# Minibinder interface with a Clp R domain-containing protein from Chloroflexota

Target sequence: MMEQVNLLPMTPEAEAAMRFAYQEAVRLHHQELGTKHMLLGLMAVRESAAGKVLYRLGLELEPTRRMEKRLKHTDELKEPVKPKLNQPARTLLETAVKEAQEAGQQQIGTGHLLLALTKVENGVALDTLRHFEITPEQVQVYRQELLFGGG

Starting binder: SLLDYLLYYFKNGFKSANAKYGEPKKKFMAALKAVEDADIDDEEEKDEAFDEVINKAQSPDSPLFFVLLYLQPDPDYDDALVIRVYRELAKEIA

Modelled complex:
Amino acid sequence: MMEQVNLLPMTPEAEAAMRFAYQEAVRLHHQELGTKHMLLGLMAVRESAAGKVLYRLGLELEPTRRMEKRLKHTDELKEPVKPKLNQPARTLLETAVKEAQEAGQQQIGTGHLLLALTKVENGVALDTLRHFEITPEQVQVYRQELLFGGG
Amino acid sequence: SLLDYLLYYFKNGFKSANAKYGEPKKKFMAALKAVEDADIDDEEEKDEAFDEVINKAQSPDSPLFFVLLYLQPDPDYDDALVIRVYRELAKEIA
Repeated sequence: MMEQVNLLPMTPEAEAAMRFAYQEAVRLHHQELGTKHMLLGLMAVRESAAGKVLYRLGLELEPTRRMEKRLKHTDELKEPVKPKLNQPARTLLETAVKEAQEAGQQQIGTGHLLLALTKVENGVALDTLRHFEITPEQVQVYRQELLFGGG
Repeated sequence: SLLDYLLYYFKNGFKSANAKYGEPKKKFMAALKAVEDADIDDEEEKDEAFDEVINKAQSPDSPLFFVLLYLQPDPDYDDALVIRVYRELAKEIA
């Protein structure tokens, strides 16, 4: 089945978050780019709406990065991986488009990505949030700032 | 199929497309066609030439990075299948 993809442009900050997520998956030799990498990317863009909210909620980039395991024993001898979006990450992007559209906005920002991330129930990023005792509901308290706070 | 998806996308552009993607798309398509048209007899060498073009367009520094990242199929597609799909795309370019 052929579907027409209507992907909104991203803000520079959302692009930076996605680039960081991709580069993290490469560094870890992960063949899939998943919601956990996207969360790291959002944390890395500290001055964006999502970065500020995540920092206020107590997430720090380096401790969270250390939770992720690099694939062992084959990565020293192999070419760099080219990570591909897994299904939860693809769902996250589609959900972020819906968040932006419902808010009457024309770009996907880091705020839309974070709000969407909390709604992807099968995304492993939620396990990371739970590890730090952060609930989707706590993130949703910041909905207005995430939608309209820039970045 | 991935080939059908890519053909549709590249023929029709993005519905929300802007000038950001138009010229990079044309350059990418031209590079694919240049490899297809090249006089390369060795199948592996031709695959490597396509892979080089694809990898450059898929890199984080490329203007097409996000589009091609999103359009890539599920992780079940291996790199060889992706190369083959882009080779078929190159043959379909008008």

All structures and outcomes here were computed, so each verdict is a prediction rather than a laboratory measurement.

## Helix 4 and the surrounding contacts

Round 1 made S16→M + N55→Q in the binder. S16, in helix 1, had only grazed target N6, while N55, in helix 3, hydrogen-bonded to target K82. Under these changes, the predicted interface became neither stronger nor weaker, and the starting design remained the running best. M16 lay against target V5 and N6, with no evident benefit. Q55 kept the bond to K82, as suits a swap of one amide for another.

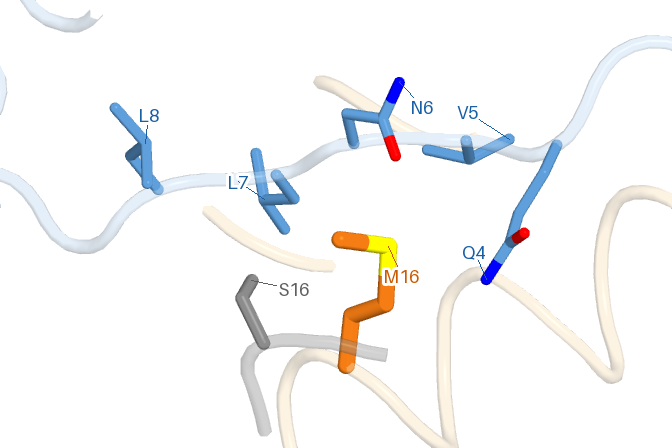
S16→M beside target V5, N6 and L7, with the old side chain in gray, the new one in orange and target residues in blue. These views use one predicted model apiece and draw its polar contacts as dashes; the text goes by what most predictions agree on, which may be fewer bonds.

Round 2 tried L69→K + P75→V. Binder L69, in helix 4, had rested against target Y22 and L85, and loop residue P75 against target E32 and N86. The computed call was worse, and the pair was discarded. The binder shifted, K69 kept Y22 but lost L85, and V75 had no lasting contact. A charged lysine may have suited this hydrophobic spot poorly, though losing the proline could also have been responsible.

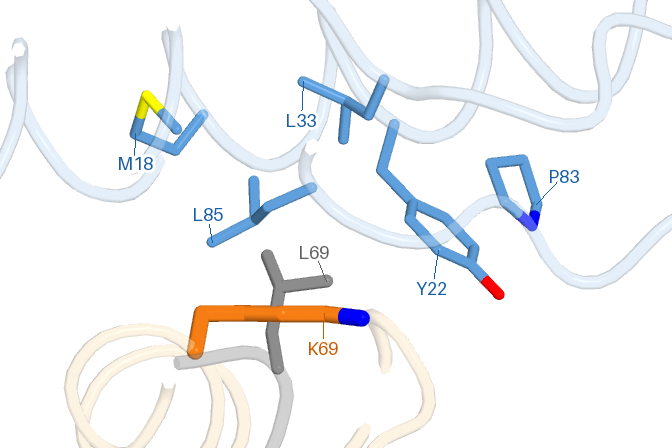
L69→K near target Y22, L33 and L85.

Round 3 made Y70→R + D74→K. Binder Y70, in helix 4, had touched target V5, L7, L93 and E94, with a hydrogen bond to E94 and another from its backbone to R90. Loop residue D74 had skimmed target Q87 and R90. The modelled interaction gained strength, and this variant became the running best. In a shifted pose, R70 hydrogen-bonded to the backbone of target N6 and L8 and lay along L7 and M10, while K74 stayed peripheral. Arginine's long stem and hydrogen-bonding tip plausibly suited this exposed stretch of backbone, although the two changes were not separated.

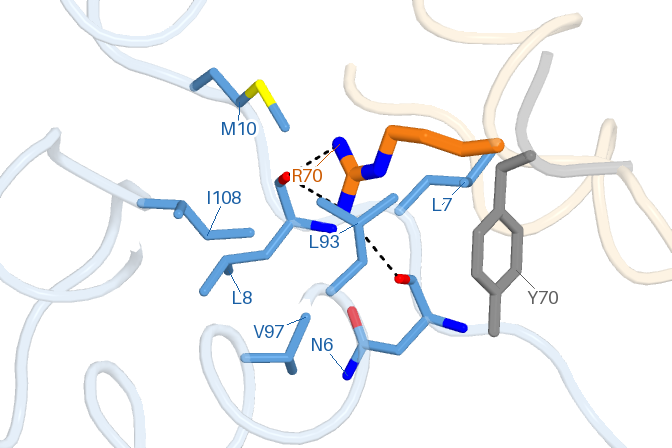
Y70→R among target N6, L7, L8 and M10.

Round 4 tested Y5→E + F66→V. In the running best, binder Y5 of helix 1 hydrogen-bonded to target E3, and F66 of helix 4 covered target E15, M18 and R19. The variant was a keeper, predicted to bind better, and both changes were carried forward. E5 only brushed target M2, and V66 sat against target M10 and E15. Binder L6 and Y77 also picked up M2. A smaller side chain at 66 may have let the surfaces settle together, but the gain could not be assigned to either change.

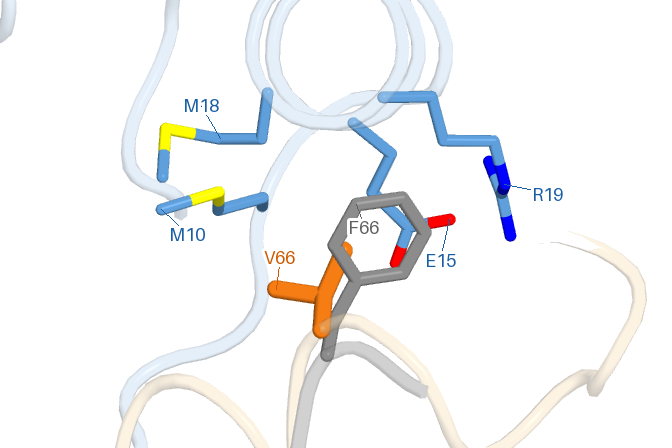
F66→V facing target M10, E15, M18 and R19.

Round 5 made Q58→E + L71→Y. Binder Q58, in helix 3, had hydrogen-bonded to target K82, and L71, in helix 4, had touched target L7. With these changes, the binder was expected to grip more loosely than the running best, so neither was kept. E58 formed a salt bridge with K82, Y71 met target V5 instead of L7, and binder Y77 lost target M2. The bulkier ring may have fitted less well than leucine, and the new charge pair did not rescue the variant.

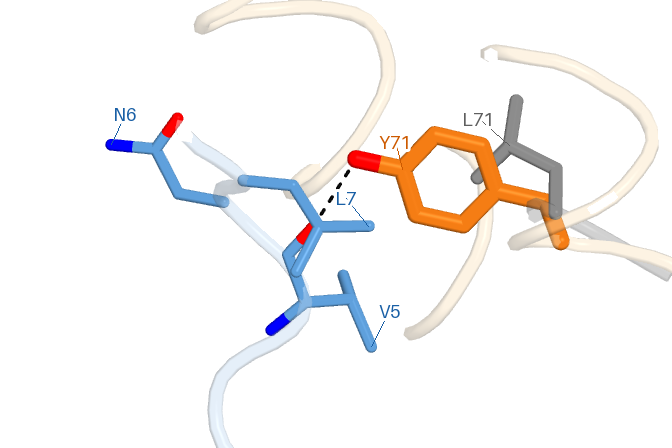
L71→Y beside target V5, N6 and L7.

## The loops flanking helix 4 and their neighbours

Round 6 introduced Y9→P + P60→M. Binder Y9, in helix 1, had lain against target M2 and V5. Loop residue P60 had touched target Y22 and bonded through its backbone to R19. The model reported severely impaired binding, and the pair was rejected. The new proline made only glancing contact with target L7 and P9, while M60 kept the backbone bond but lost Y22. Proline inside a helix breaks its hydrogen bonding, and removing one from a loop adds flexibility, so either change could have done the damage.

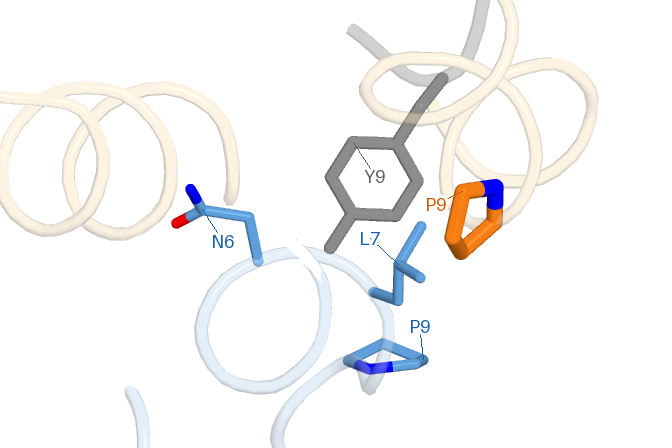
Y9→P near target N6, L7 and P9, with the old binder laid onto the new pose.

Round 7 tried L71→A + P73→L. Binder L71 had touched target L7, and the backbone of loop residue P73 had hydrogen-bonded to target R90. The predicted interface became weaker, and the running best stood. A71 had no stable contact, and L73 merely skirted R90. Alanine was probably too short to reach L7, and the loop may also have missed its proline.

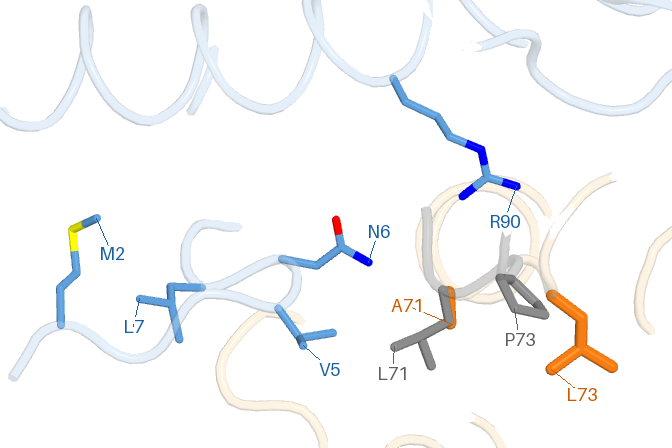
L71→A + P73→L near target V5, L7 and R90.

Round 8 made P73→Q alone, again at the proline whose backbone bonded to target R90. The modelled verdict was worse, so proline stayed. Q73 touched target K84 and hydrogen-bonded to the backbone of L85, but its R90 bond was gone, and binder L6 and Y9 both lost target M2. This single change suggested that proline's rigidity held the loop in a shape that supported contacts well beyond its own.

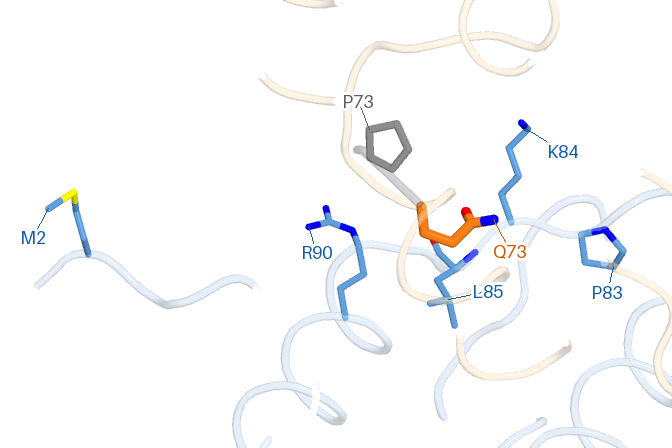
P73→Q near target K84, L85 and R90.

Round 9 combined P73→S + K74→R. Next to the bond between binder P73 and target R90, K74 had only a slight contact with that same arginine. The interaction lost predicted strength against the running best, and both changes were dropped. The binder moved, with S73 against target R90 and L93 and the backbone of R74 now bonded to R90. Binder L6 and Y9 again lost target M2. Bonding to R90 was apparently not enough, which fitted a role for P73 in shaping the loop.

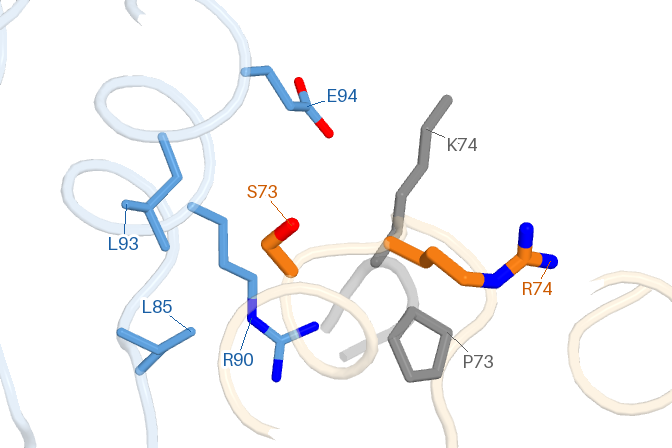
P73→S + K74→R near target R90 and L93, with the old binder laid onto the new pose.

## Contacts around target L85, L7, Y22 and K82

Round 10 tested N55→S + L69→V. Binder N55 had hydrogen-bonded to target K82, and L69 now lay against target L33 and L85. The prediction was no gain and no loss, leaving the running best unchanged. S55 kept the K82 bond, and V69 kept L85 while giving up L33. Set beside the lysine of round 2, this suggested that hydrophobic contact with L85 mattered more than side-chain length.

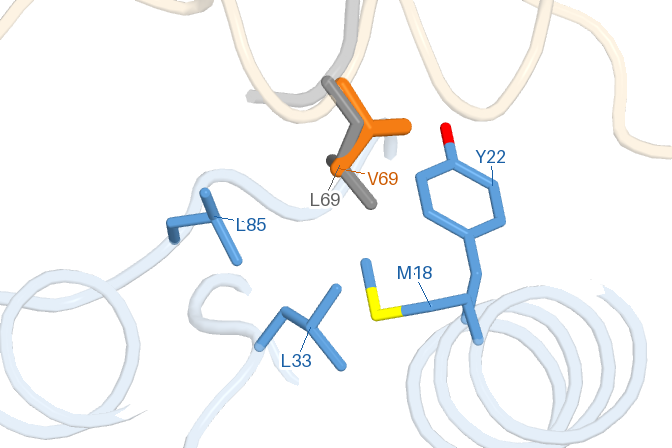
L69→V near target Y22, L33 and L85.

Round 11 made S16→Q, where the binder's serine had hydrogen-bonded to the backbone of target L7. Once this change was made, the binder was predicted to grip more tightly, and it became the running best. Q16 bonded to the backbone of both target V5 and L7 and also rested against L7, while binder Y9 gained target Q4. Glutamine probably supplied both reach and a polar tip. The methionine of round 1, tried in an earlier background, had the length but no comparable hydrogen-bonding group.

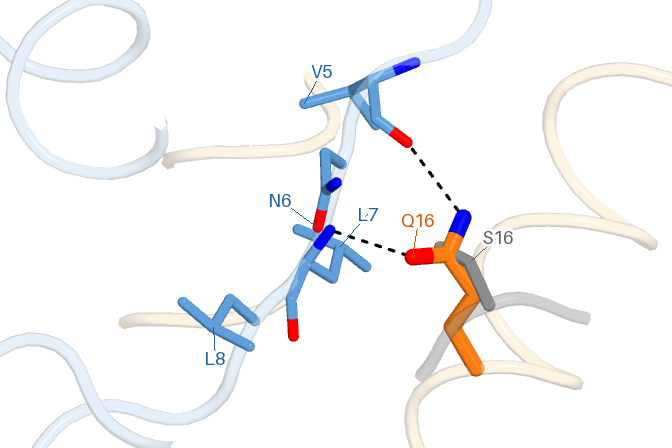
S16→Q alongside target V5, N6, L7 and L8.

Round 12 made F65→Q in helix 4, where the binder's ring had lain against target R19 and Y22. Computed binding was drastically impaired, and F65 was retained. The variant could not be placed reliably on the target, so its contacts could not be read. The phenylalanine had probably been an anchor, giving the arginine stem and tyrosine ring a broad nonpolar face that glutamine could not provide.

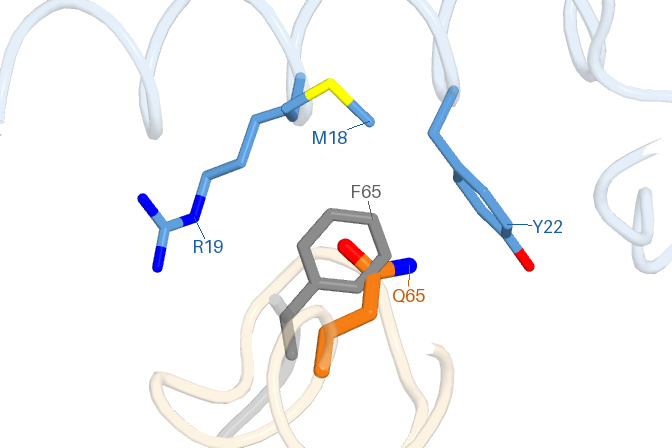
F65→Q near target M18, R19 and Y22, with the variant laid onto the earlier design's pose.

Round 13 tried N55→D at the binder residue that hydrogen-bonded to target K82. The modelled interface was about as strong as before, and the change was not adopted. D55 turned the hydrogen bond into a salt bridge. Since glutamine and serine had also been tolerated, K82 seemed content with a range of polar partners, perhaps because water competed for this contact.

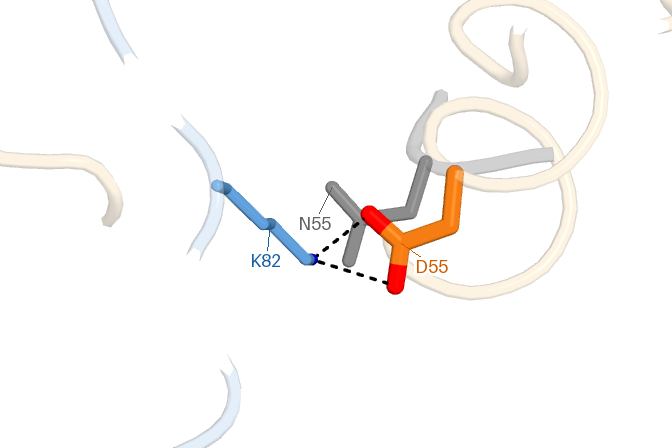
N55→D opposite target K82.

## The target's N-terminal segment

Round 14 made E5→Y + Q16→S, restoring two starting residues. Binder E5 had lightly touched target M1 and M2, and Q16 had bonded to the backbone of target V5 and L7. The computed call was worse, so E5 and Q16 stayed. Y5 touched target M2 and hydrogen-bonded to E3, but S16 kept only the L7 bond, and binder L6 and Y9 lost M2. The result agreed with round 11 on glutamine's value, while leaving the role of position 5 unresolved.

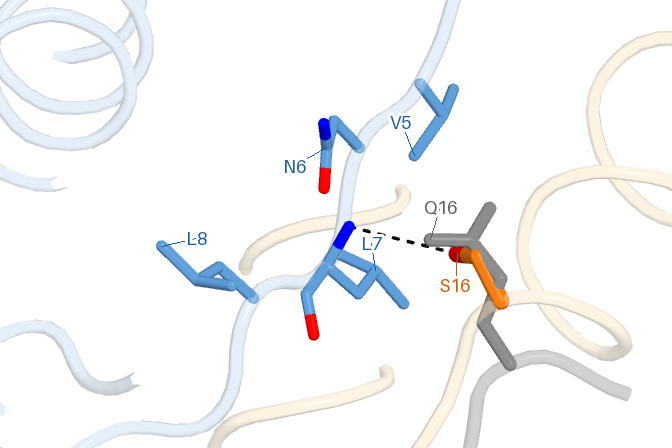
Q16→S alongside target V5, N6, L7 and L8.

Round 15 tested L6→Q + L81→E. Binder L6, in helix 1, had touched target M2, whereas L81, in helix 5, had no regular contact with the target. The variant's predicted interaction lost strength, and it was set aside. Neither new residue held a contact, and binder Y9 lost target M2 and Q4. Replacing leucines with polar residues may have disturbed the binder's own packing, but the contacts did not establish which change mattered.

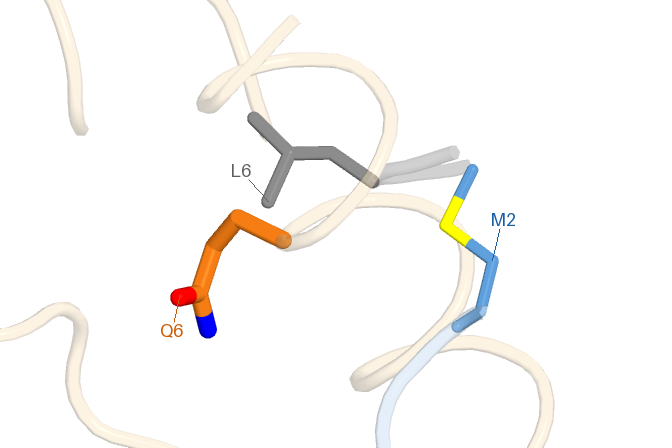
L6→Q near target M2.

Round 16 combined Y9→R + N55→D. Binder Y9 had stretched along target M2, E3, Q4 and V5, and N55 had bonded to target K82. The variant showed neither gain nor loss in predicted binding, and the running best remained. R9 kept M2 and V5 and bonded to the backbone of target E3, though its charge sat close to that of target R90. D55 again paired with K82. As N55→D alone had been neutral, arginine seemed a workable substitute for tyrosine, probably because its long stem preserved some packing.

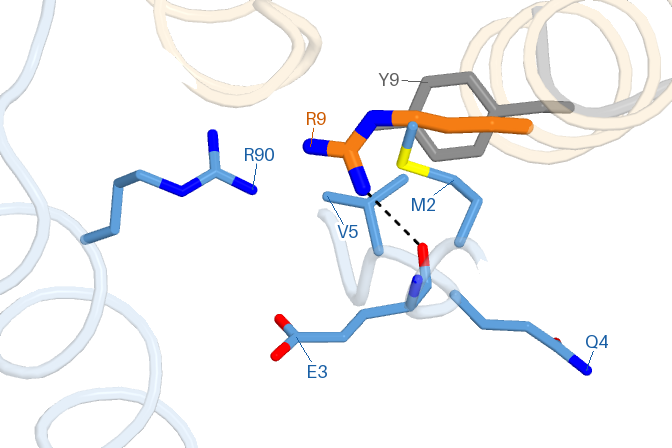
Y9→R among target M2, E3, V5 and R90.

Round 17 made L6→M + R70→Q. Binder L6 had touched target M2, and R70 had bonded to the backbone of target N6 and L8 while lying along L7 and M10. The binder was expected to grip about as tightly as the running best, and neither change was taken up. M6 lost M2, so that contact alone seemed an unlikely explanation for round 15. Q70 kept L7, M10 and the L8 bond, suggesting that reach and hydrogen bonding counted for more here than positive charge.

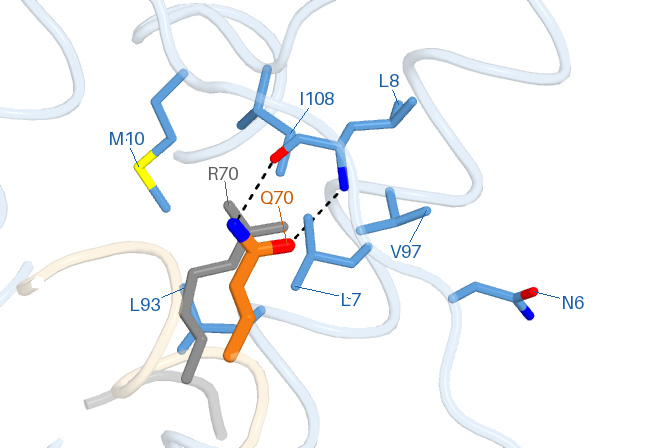
R70→Q among target N6, L7, L8 and M10.

Round 18 tried Y9→G + Y77→L. Binder Y9 had spanned target M2 through V5, and loop residue Y77 had also touched M2. The model indicated impaired binding, and the pair was discarded. G9 had no persistent contact, L77 only grazed target K84, and binder L6 and N12 lost target M2 and Q4, respectively. Removing both rings probably left the target's N-terminus without support, and glycine may also have loosened helix 1.

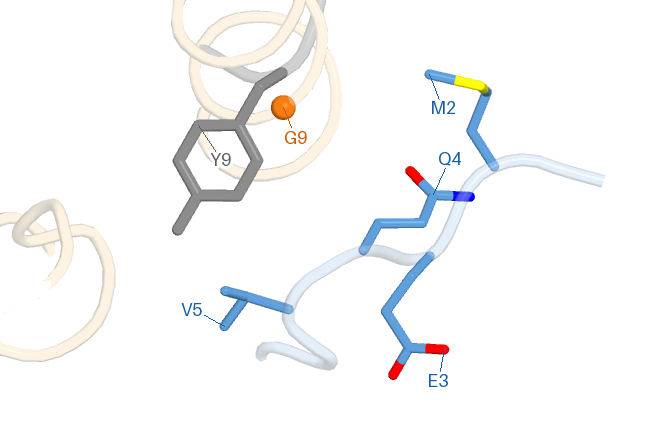
Y9→G beside target M2, E3, Q4 and V5.

## The resulting design

The best design overall came from round 11 and carried Y5→E + S16→Q + F66→V + Y70→R + D74→K. It was predicted to bind far better than the starting design, with a confidently modelled interface.

Final binder: SLLDELLYYFKNGFKQANAKYGEPKKKFMAALKAVEDADIDDEEEKDEAFDEVINKAQSPDSPLFVVLLRLQPKPDYDDALVIRVYRELAKEIA

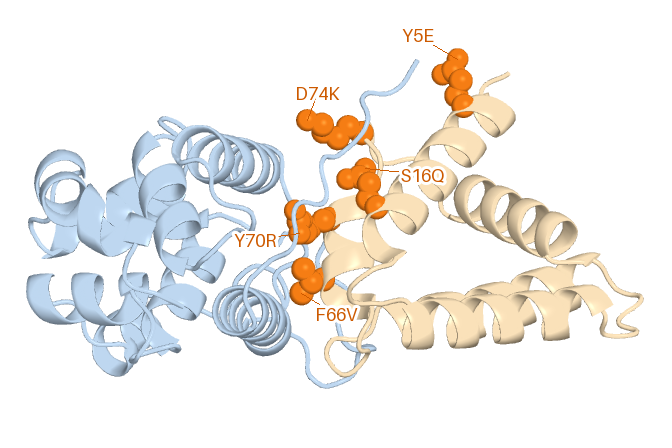
The whole final complex, with the target in pale blue, the binder in pale orange and side chains that differ from the start as orange spheres.

## What the target wants from a binder

The predictions favored a nonpolar anchor against target R19 and Y22, supplied by binder F65, with P60 alongside. They also favored long side chains that could hydrogen-bond to the target's backbone between V5 and L8: glutamine at binder position 16, and arginine or glutamine at 70. A large residue at 9, tyrosine or arginine, covered target M2 and V5, and proline at 73 was preferred in the loop facing target R90.

Evidence from paired changes, which was less certain, favored leucine or valine at 69 against target L85, leucine at 71 against target L7, and valine at 66 near target M10 and E15. Position 55 accepted each polar residue tried, and a salt bridge to target K82 brought no predicted advantage.

The clearest changes to avoid were glutamine at 65 and replacement of P73. The predictions also went against variants with proline or glycine at 9, lysine at 69, alanine or tyrosine at 71, or polar residues at both 6 and 81, although each of these involved two changes at once.